# A series of nanobody mutants against a phage SMI1/KNR4 family protein

The target is an SMI1/KNR4 family protein from Caudoviricetes: MTEEQFKEVSELIPNVYHELFECKEDIASRFEIPLSELEGLEILYAFYEYEDYSGSATVFYYDPKYQSYFEVRGGHCSCYGLEGQWEPEEIGFHTTFIEYIKRVNYKY

The starting nanobody, numbered sequentially like the target: QWQLVESGGGLVQAGGSLRLSCTASGFTLSKFLNGWYRQTAGNEREWVAFIDIYDDTQYADSVEGRFTISRDNAKNTVYLQMNSLKPEDTAVYYCAAFSLRYPGSDDPDYWGQGTPVTVSS

Structure prediction before any mutation:
Amino acid sequence: MTEEQFKEVSELIPNVYHELFECKEDIASRFEIPLSELEGLEILYAFYEYEDYSGSATVFYYDPKYQSYFEVRGGHCSCYGLEGQWEPEEIGFHTTFIEYIKRVNYKY
Amino acid sequence: QWQLVESGGGLVQAGGSLRLSCTASGFTLSKFLNGWYRQTAGNEREWVAFIDIYDDTQYADSVEGRFTISRDNAKNTVYLQMNSLKPEDTAVYYCAAFSLRYPGSDDPDYWGQGTPVTVSS
């Protein structure tokens, strides 16, 4: 990701980690994936909240290997966590990502 | 049998142009992220250009404005048009097709064997 691209993302998403996610390791722990799966990925947004006996998570990341942006969503009831829900979906390249995050308008 | 085959490489003078082709057999290119990479001796492969499944394109800064990636889905072929070539563009060029699926997917990444390009001053 170029410095200009990073600046543009940072203006729209000033805070990367939200609620129950404090770092990259928390993502790996909660989804029960090896930390190595996140190696080289640039986490742009990570939100995990547990409210009213249900959990909701969203992660955006950039993979420099593919110059591409991805989203992971997770959700669960009180009996389960985010395990087994690490299933990234491609958003696209930088311009498409910027348009997407403006459209879905999560709490950044 | 899965295969990516590059062609169009060769020797060209600085300022010249070349068009590289990469044809897939055994799978459909347009279902993958398609790219061109290049490699000089003793260095890691360097990303050059991508075209995704939506036909959106991205370029490395060093080639933007000079190189154009395109795809002809009917021919199952991706192209790299290289204009205003510089000696620094001398490398072996590889095409690639990547599945952007999560870990544990059975979809492989595909690489061609490479086609050498030499740009003389």
């Amino acid at each position: 990701m170029t410095e200009e691209q990073f600046k543009e993302v940072s203006e729209l998403i000033p805070n990367v980690y939200h609620e129950l996610f404090e770092c990259k390791e928390d993502i790996a722990s909660r989804f029960e994936i090896p930390l190595s799966e996140l190696e080289g990925l640039e986490i742009l947004y990570a939100f995990y909240e547990y409210e009213d006996y249900s959990g909701s998570a969203t992660v955006f990341y950039y993979d420099p290997k593919y110059q591409s942006y991805f989203e992971v969503r997770g959700g669960h009831c009180s009996c389960y966590g985010l395990e087994g829900q690490w299933e990234p979906e491609e958003i696209g390249f930088h311009t498409t990502f910027i348009e997407y995050i403006k459209r879905v308008n999560y709490k950044y | 049998q899965w295969q990516l085959v590059e062609s169009g490489g060769g020797l060209v003078q600085a300022g010249g142009s070349l068009r590289l082709s990469c044809t897939a057999s055994g799978f459909t290119l347009s279902k993958f992220l398609n790219g061109w990479y290049r490699q000089t001796a003793g260095n890691e492969r360097e990303w050059v250009a991508f075209i995704d499944i939506y036909d959106d394109t991205q370029y490395a800064d060093s080639v933007e404005g000079r190189f154009t990636i395109s795809r002809d889905n009917a021919k199952n072929t991706v192209y790299l048009q290289m204009n205003s070539l510089k000696p620094e563009d001398t490398a072996v060029y590889y095409c690639a097709a990547f599945s952007l699926r999560y870990p544990g997917s059975d979809d492989p990444d595909y690489w061609g064997q490479g086609t050498p390009v030499t740009v003389s001053s």

All structures and binding changes described here are computed predictions, not laboratory measurements.

## F50V/Q58V

The CDR2 double mutant F50V/Q58V is predicted to be harmless, though no better than the start. F50 lies against target Y66, Q67 and F93, and the shorter valine keeps only F93. Meanwhile V58 retains the glutamine's contact with F93 and picks up Q67. The nanobody docks differently, so the tolerance may reflect a compensating rearrangement. Neither edit is carried forward.

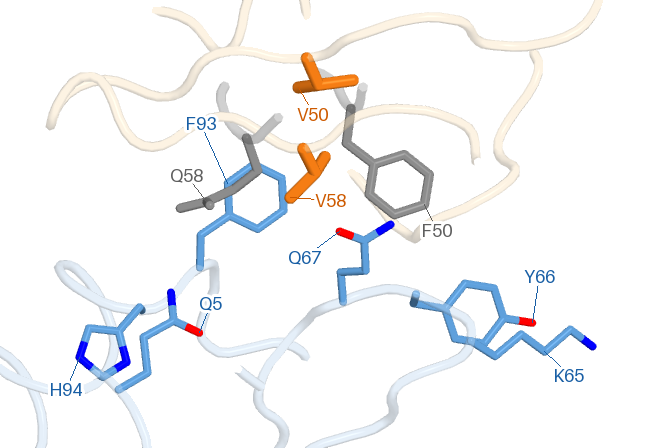
F50V/Q58V, with old side chains in gray, new ones in orange, and target residues including Y66, Q67 and F93 in blue. The close-ups each come from a single predicted structure, whose polar contacts are dashed; the discussion ignores those that don't recur across predictions.

## Y54R

Y54R, also in CDR2, gives a large predicted gain. The tyrosine only grazes target E90 and I91, whereas arginine forms a salt bridge with E90 and a hydrogen bond to the I91 backbone. These polar links to a target strand probably outweigh the contact lost between nanobody P103 and target E37. This mutant becomes the best design so far.

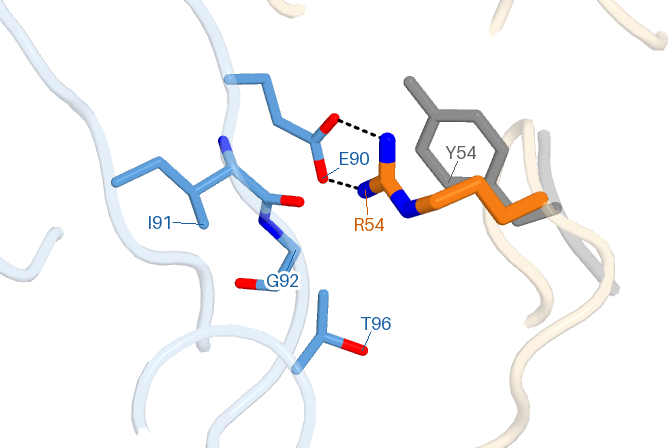
Y54R beside target E90, I91, G92 and T96.

## L100W

With L100W in CDR3, predicted binding is much weaker. The leucine rests against target Y66, F70 and E90, but with tryptophan the model finds no convincing placement for the nanobody. The indole may simply be too bulky for this spot. L100 stays.

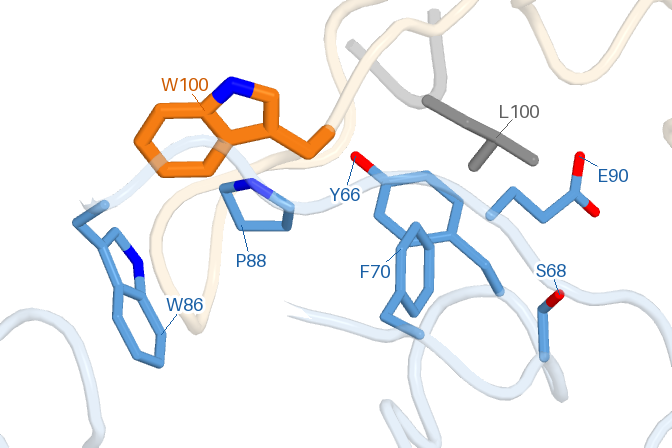
L100W among target residues including Y66, F70 and E90.

## D52K/Q58G

The CDR2 pair D52K/Q58G is predicted to be very harmful. Both original residues touch target F93, and D52 sits near the similarly charged target E90. Lysine could in principle complement that charge, but it is also much longer, while glycine removes a side chain and loosens the backbone. No reliable complex emerges to show which matters, and both edits are dropped.

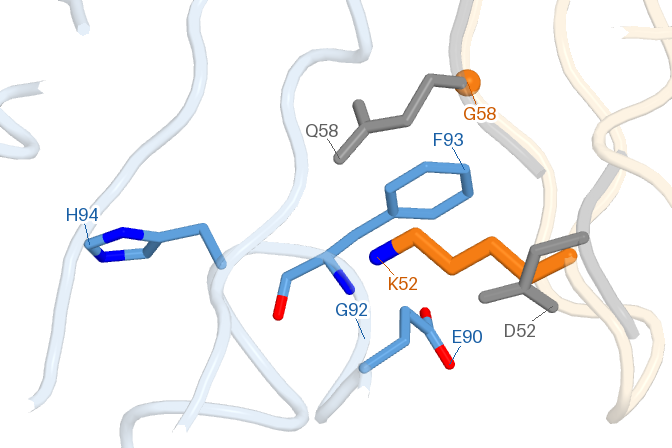
D52K/Q58G laid onto the earlier design's pose, near target E90, G92, F93 and H94.

## D52N/Q58N

At the same positions, D52N/Q58N has a positive predicted effect. Both asparagines keep the packing against target F93. N52 is about the size of the aspartate but neutral, so relief of repulsion from target E90 is a plausible explanation, although the shorter amide at 58 could contribute too. The pair joins R54 in the best design so far.

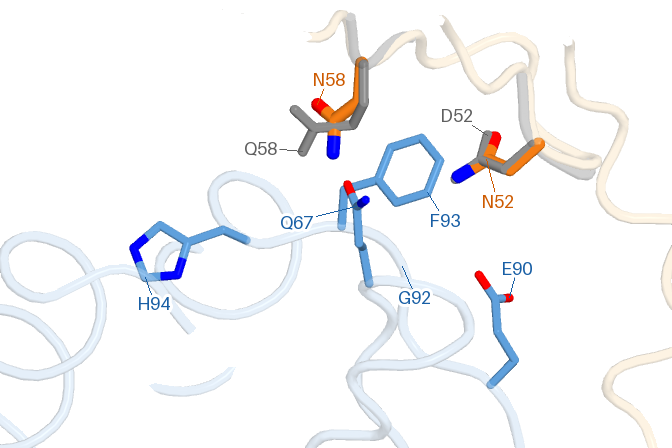
D52N/Q58N with target residues including Q67, E90 and F93.

## F50N/T57V

The CDR2 mutant F50N/T57V is much less likely to bind, by the model. N50 still touches target F93 and makes a hydrogen bond to the backbone of target Y66, but gives up the ring's packing against Y66 and Q67. The bond from nanobody D56 to target T96 also disappears. Residue 57 only skims F93 either way, which points toward the missing ring without isolating it. Neither edit is kept.

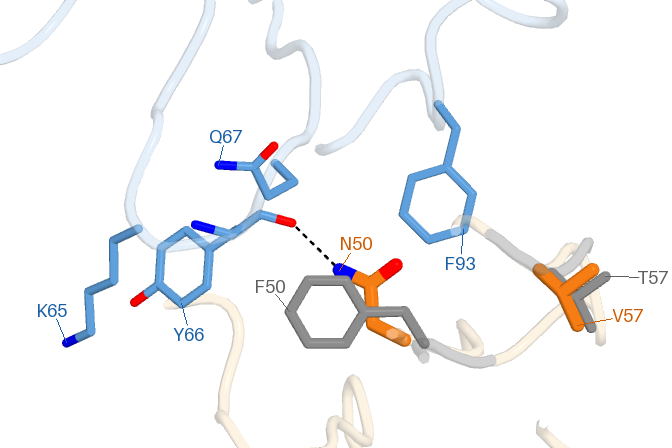
F50N/T57V near target K65, Y66, Q67 and F93.

## F50Y

F50Y on its own produces a large predicted loss. It adds just a hydroxyl to the ring that meets target Y66, Q67 and F93, yet the docking becomes uncertain. Perhaps the ring tip has no spare room, or the hydroxyl would be buried without a partner. Phenylalanine is retained.

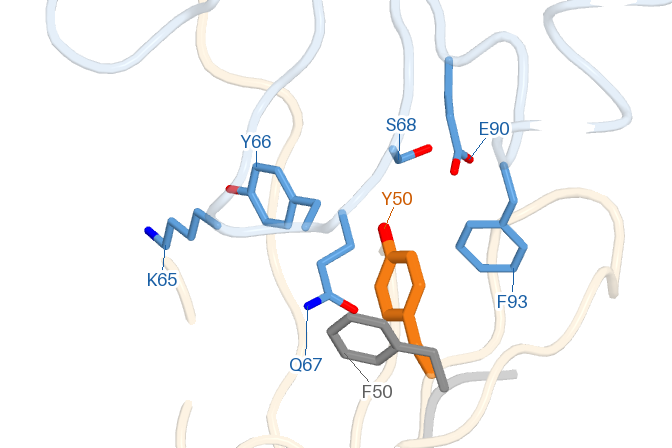
F50Y and its target neighbors, including Y66, Q67 and F93.

## R54H

R54H in CDR2 makes predicted binding stronger. Histidine trades the salt bridge with target E90 for a hydrogen bond and packing against that residue, and preserves the bond to the target's I91 backbone. Nanobody L100 loses its own contact with E90. A compact polar ring seems to suit this strand better than a long, flexible cation. H54 is carried forward with N52 and N58 as the best design so far.

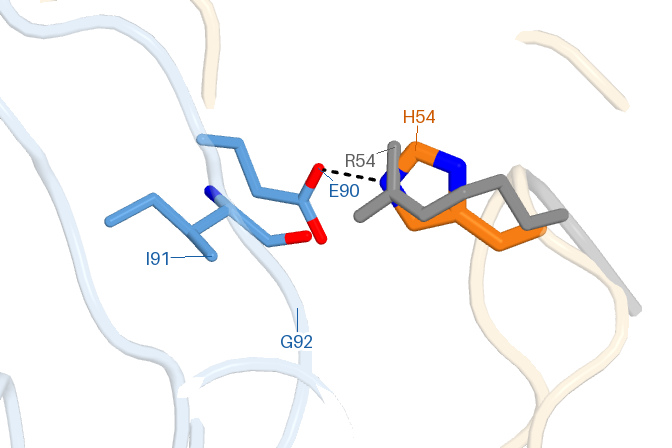
R54H alongside target E90, I91 and G92.

## D56M

The predicted effect of D56M, in CDR2, is strongly negative. The aspartate leans on target F93 and hydrogen-bonds to T96, in a target helix. Methionine is longer and a poor hydrogen-bond partner, which may be why the model can no longer place the nanobody with confidence. D56 stays.

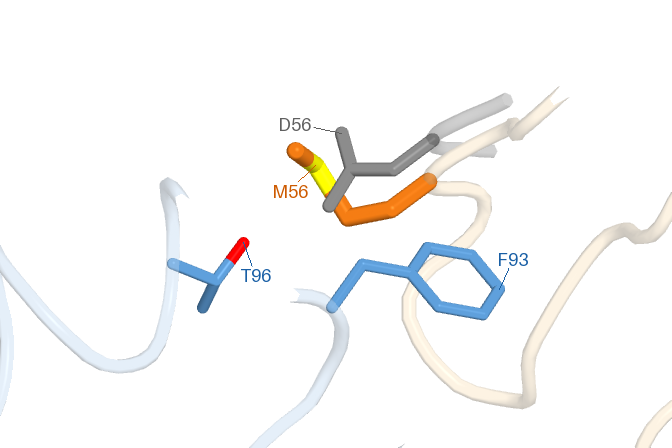
D56M next to target F93 and T96.

## L100P

L100P is predicted to be very harmful. Leucine reaches target Y66 and F70, while proline makes no persistent contact. The damage extends from CDR3 to CDR2, where H54 loses its packing on target E90 and its hydrogen bonds to E90 and I91. Proline's constrained backbone may reshape the loop and disturb how the nanobody sits. The edit is discarded.

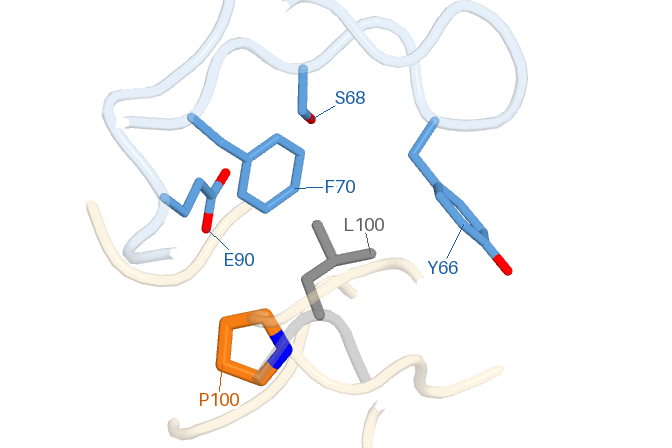
L100P with target Y66, S68, F70 and E90.

## F50W/Y102N

Combining a CDR2 and a CDR3 edit, F50W/Y102N gives much weaker predicted binding. Tryptophan enlarges the ring that fits against target Y66, Q67 and F93, and asparagine removes the one resting on target P88. Crowding, lost packing or both could be responsible, but the modelled complex is too uncertain to tell. Both original aromatics remain.

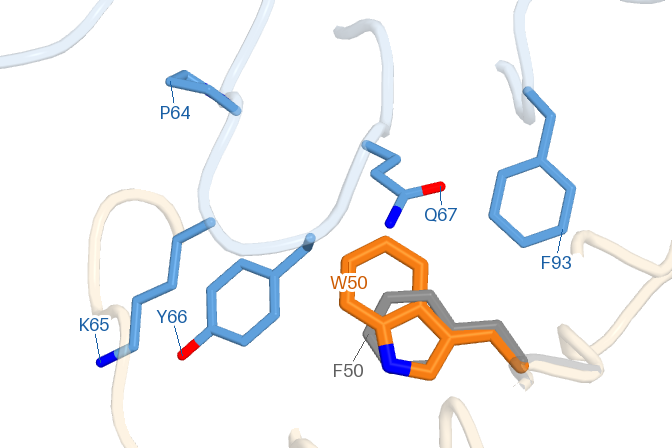
F50W laid onto the earlier design's pose, with target residues including Y66, Q67 and F93.

## L100R/P103L

The CDR3 pair L100R/P103L brings a large predicted loss. R100 forms a salt bridge with target E90 in place of leucine's packing on Y66 and F70, and residue 103 moves from target W86 to P88. The nanobody shifts, and its H54 loses hold of E90 and I91. The new salt bridge apparently cannot pay for what is displaced, though either edit might drive the shift. Neither is kept.

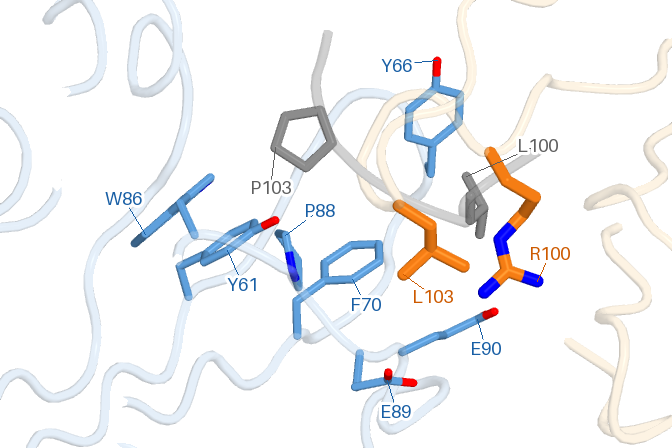
L100R/P103L among target residues including Y66, F70, W86, P88 and E90.

## H54I

By the model, H54I leaves the nanobody far less likely to bind. Histidine's hydrogen bonds to target E90 and the I91 backbone vanish, along with its packing on E90, and isoleucine merely brushes target I91 and T96. Together with the tyrosine and arginine results, this suggests that position 54 needs a hydrogen-bond donor shaped to engage the strand. H54 stays.

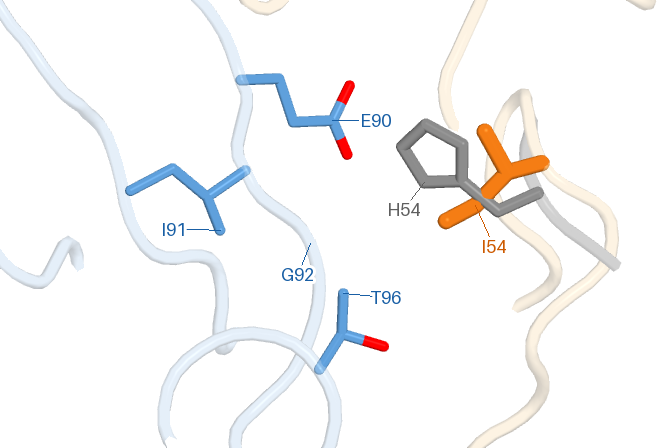
H54I beside target E90, I91, G92 and T96.

## L33H/I53A

L33H/I53A, spanning CDR1 and CDR2, has a strongly negative predicted effect. L33 sits against target Y66 and F93, whereas I53 has only a glancing contact with target E90. Putting a polar ring against those aromatics is the more obvious suspect, but the mutant has no dependable docking, and alanine could also alter CDR2. The pair is dropped.

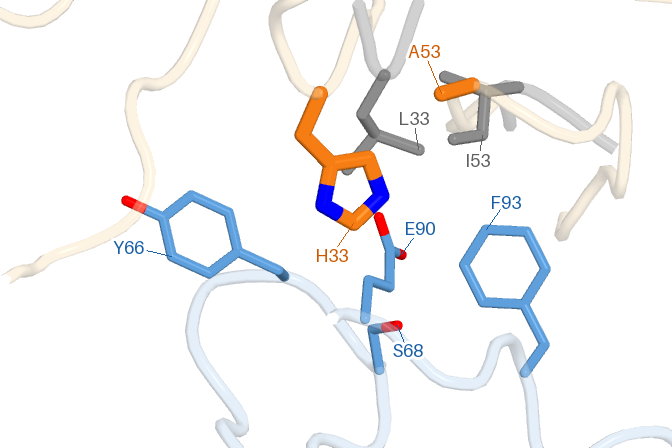
L33H/I53A near target Y66, S68, E90 and F93.

## T57E

T57E in CDR2 is predicted to be harmful, though less severely. Threonine and glutamate alike hardly reach target F93, and the differences appear elsewhere. Nanobody D109 gains a salt bridge with target K65, while H54 loses its packing on target E90 and its bond to the I91 backbone. The contacts at 57 do not explain this, and threonine is retained.

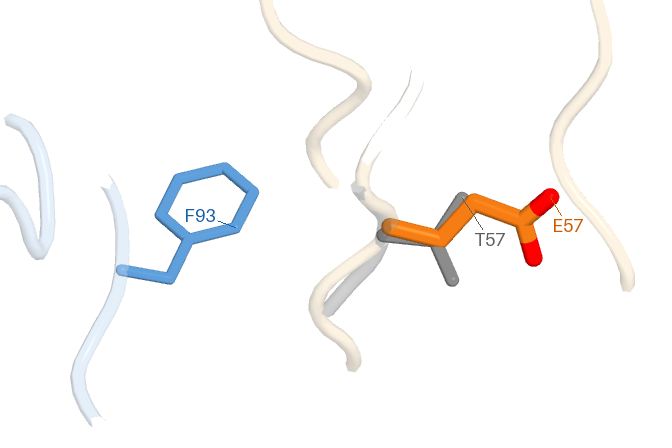
T57E with target F93.

## N52M/G104Y

Predicted binding is far weaker for N52M/G104Y. In CDR2, N52 lies against target F93, while G104 in CDR3 has no lasting target contact. Methionine might crowd the interface, or tyrosine might prevent a loop conformation that glycine allows. The model settles on no trustworthy arrangement, so the cause stays open, and neither edit goes forward.

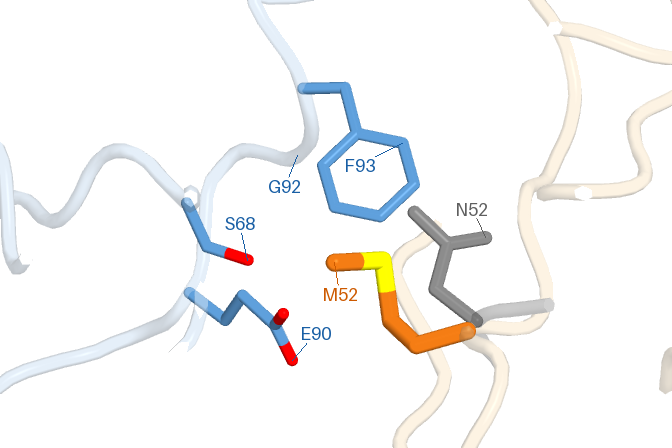
N52M near target S68, E90, G92 and F93.

## L100I

The CDR3 edit L100I is predicted to be harmless, with no clear gain. Isoleucine keeps target Y66 and exchanges F70 for E90, while nanobody P103 takes up contact with F70. Set against tryptophan, proline and the arginine-containing pair, this suggests a preference for an aliphatic side chain of about leucine's size. The best design so far keeps L100.

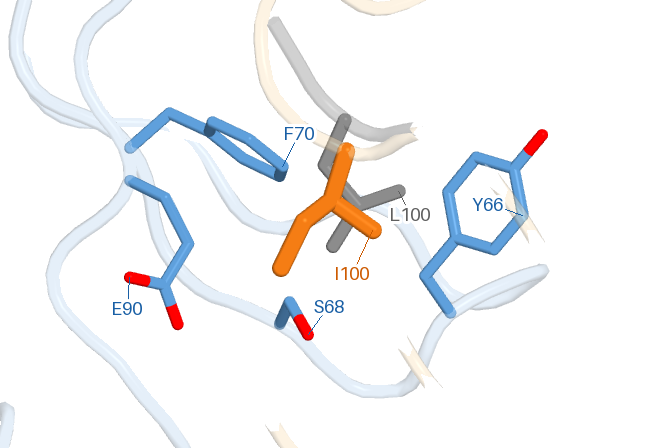
L100I with target Y66, S68, F70 and E90.

## N58F

N58F in CDR2 gives a large predicted loss. In the best design so far, N58 touches target F93 and also hydrogen-bonds to target Q67. With phenylalanine, no well-defined complex is found. Valine was tolerated here alongside F50V, in another pose, so the ring's bulk may matter more than the missing amide. N58 stays.

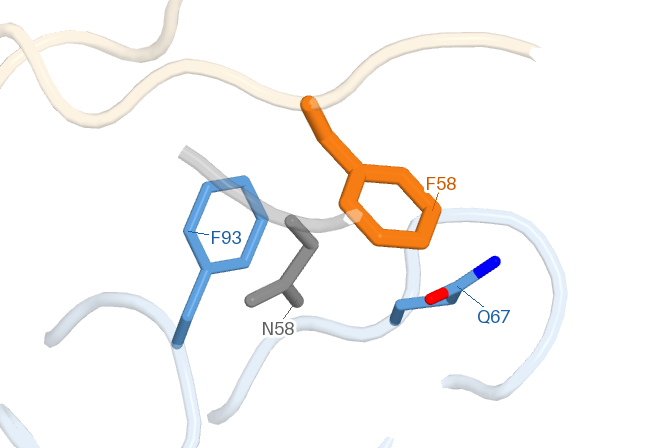
N58F beside target Q67 and F93.

## L33S/N52S

L33S/N52S, in CDR1 and CDR2, is predicted to be very harmful. L33 and N52 both meet target F93, and the leucine also covers target Y66. Small, polar serines would probably leave these rings poorly packed, but the nanobody's placement is unreliable and the edits cannot be judged separately. Neither is kept.

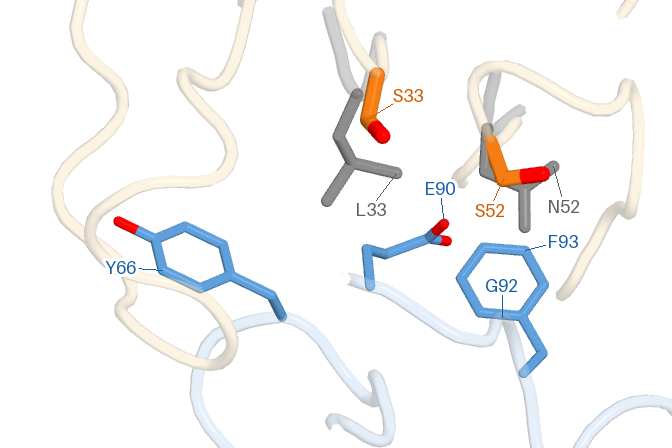
L33S/N52S laid onto the earlier design's pose, with target Y66, E90, G92 and F93.

## D52N/Y54H/Q58N

The best design overall differs from the start by D52N/Y54H/Q58N, all in CDR2. Its interface is confidently modelled, and its predicted binding is much stronger than the starting nanobody's.

Its sequence is: QWQLVESGGGLVQAGGSLRLSCTASGFTLSKFLNGWYRQTAGNEREWVAFINIHDDTNYADSVEGRFTISRDNAKNTVYLQMNSLKPEDTAVYYCAAFSLRYPGSDDPDYWGQGTPVTVSS

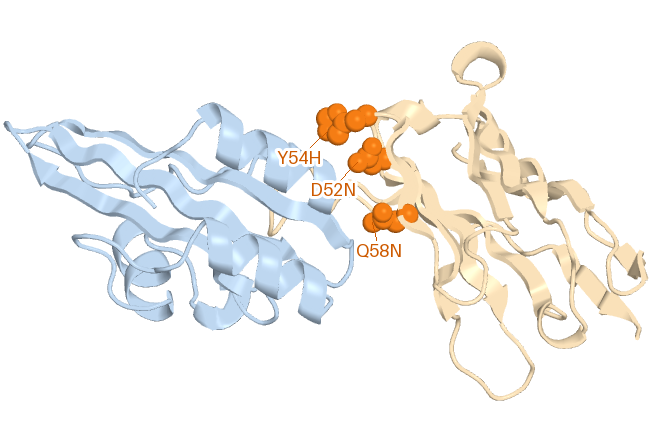
The whole final complex, with the target in pale blue, the nanobody in pale orange and the D52N/Y54H/Q58N side chains as orange spheres.

## What this target wants from a binder

The predictions favor closely fitted hydrophobic packing around the target's loop aromatics Y66 and F93. Nanobody L33 and F50 touch both, and F98 and L100 add to the cover on Y66. Phenylalanine suits position 50 in this pose, and leucine or isoleucine suits 100. Leucine appears preferred at 33, though it is only replaced in double mutants. Around this core, nanobody W47, Y102 and P103 rest on target Q67, P88 and W86, respectively.

Beside that patch, the model favors compact polar side chains. Position 54 does best with a donor that engages target E90 and the I91 backbone, with histidine ahead of arginine. Aspartate at 56 bonds to target T96. Asparagines at 52 and 58 are favored as a pair, keeping contact with F93, removing a negative charge near E90 and offering a hydrogen bond to Q67.

The predictions argue against tyrosine at 50, isoleucine or tyrosine at 54, methionine at 56, glutamate at 57, phenylalanine at 58, and tryptophan or proline at 100. They also caution against valuing a salt bridge in isolation: the mutants that gain one while loosening H54's hold on the target strand are predicted to bind more weakly.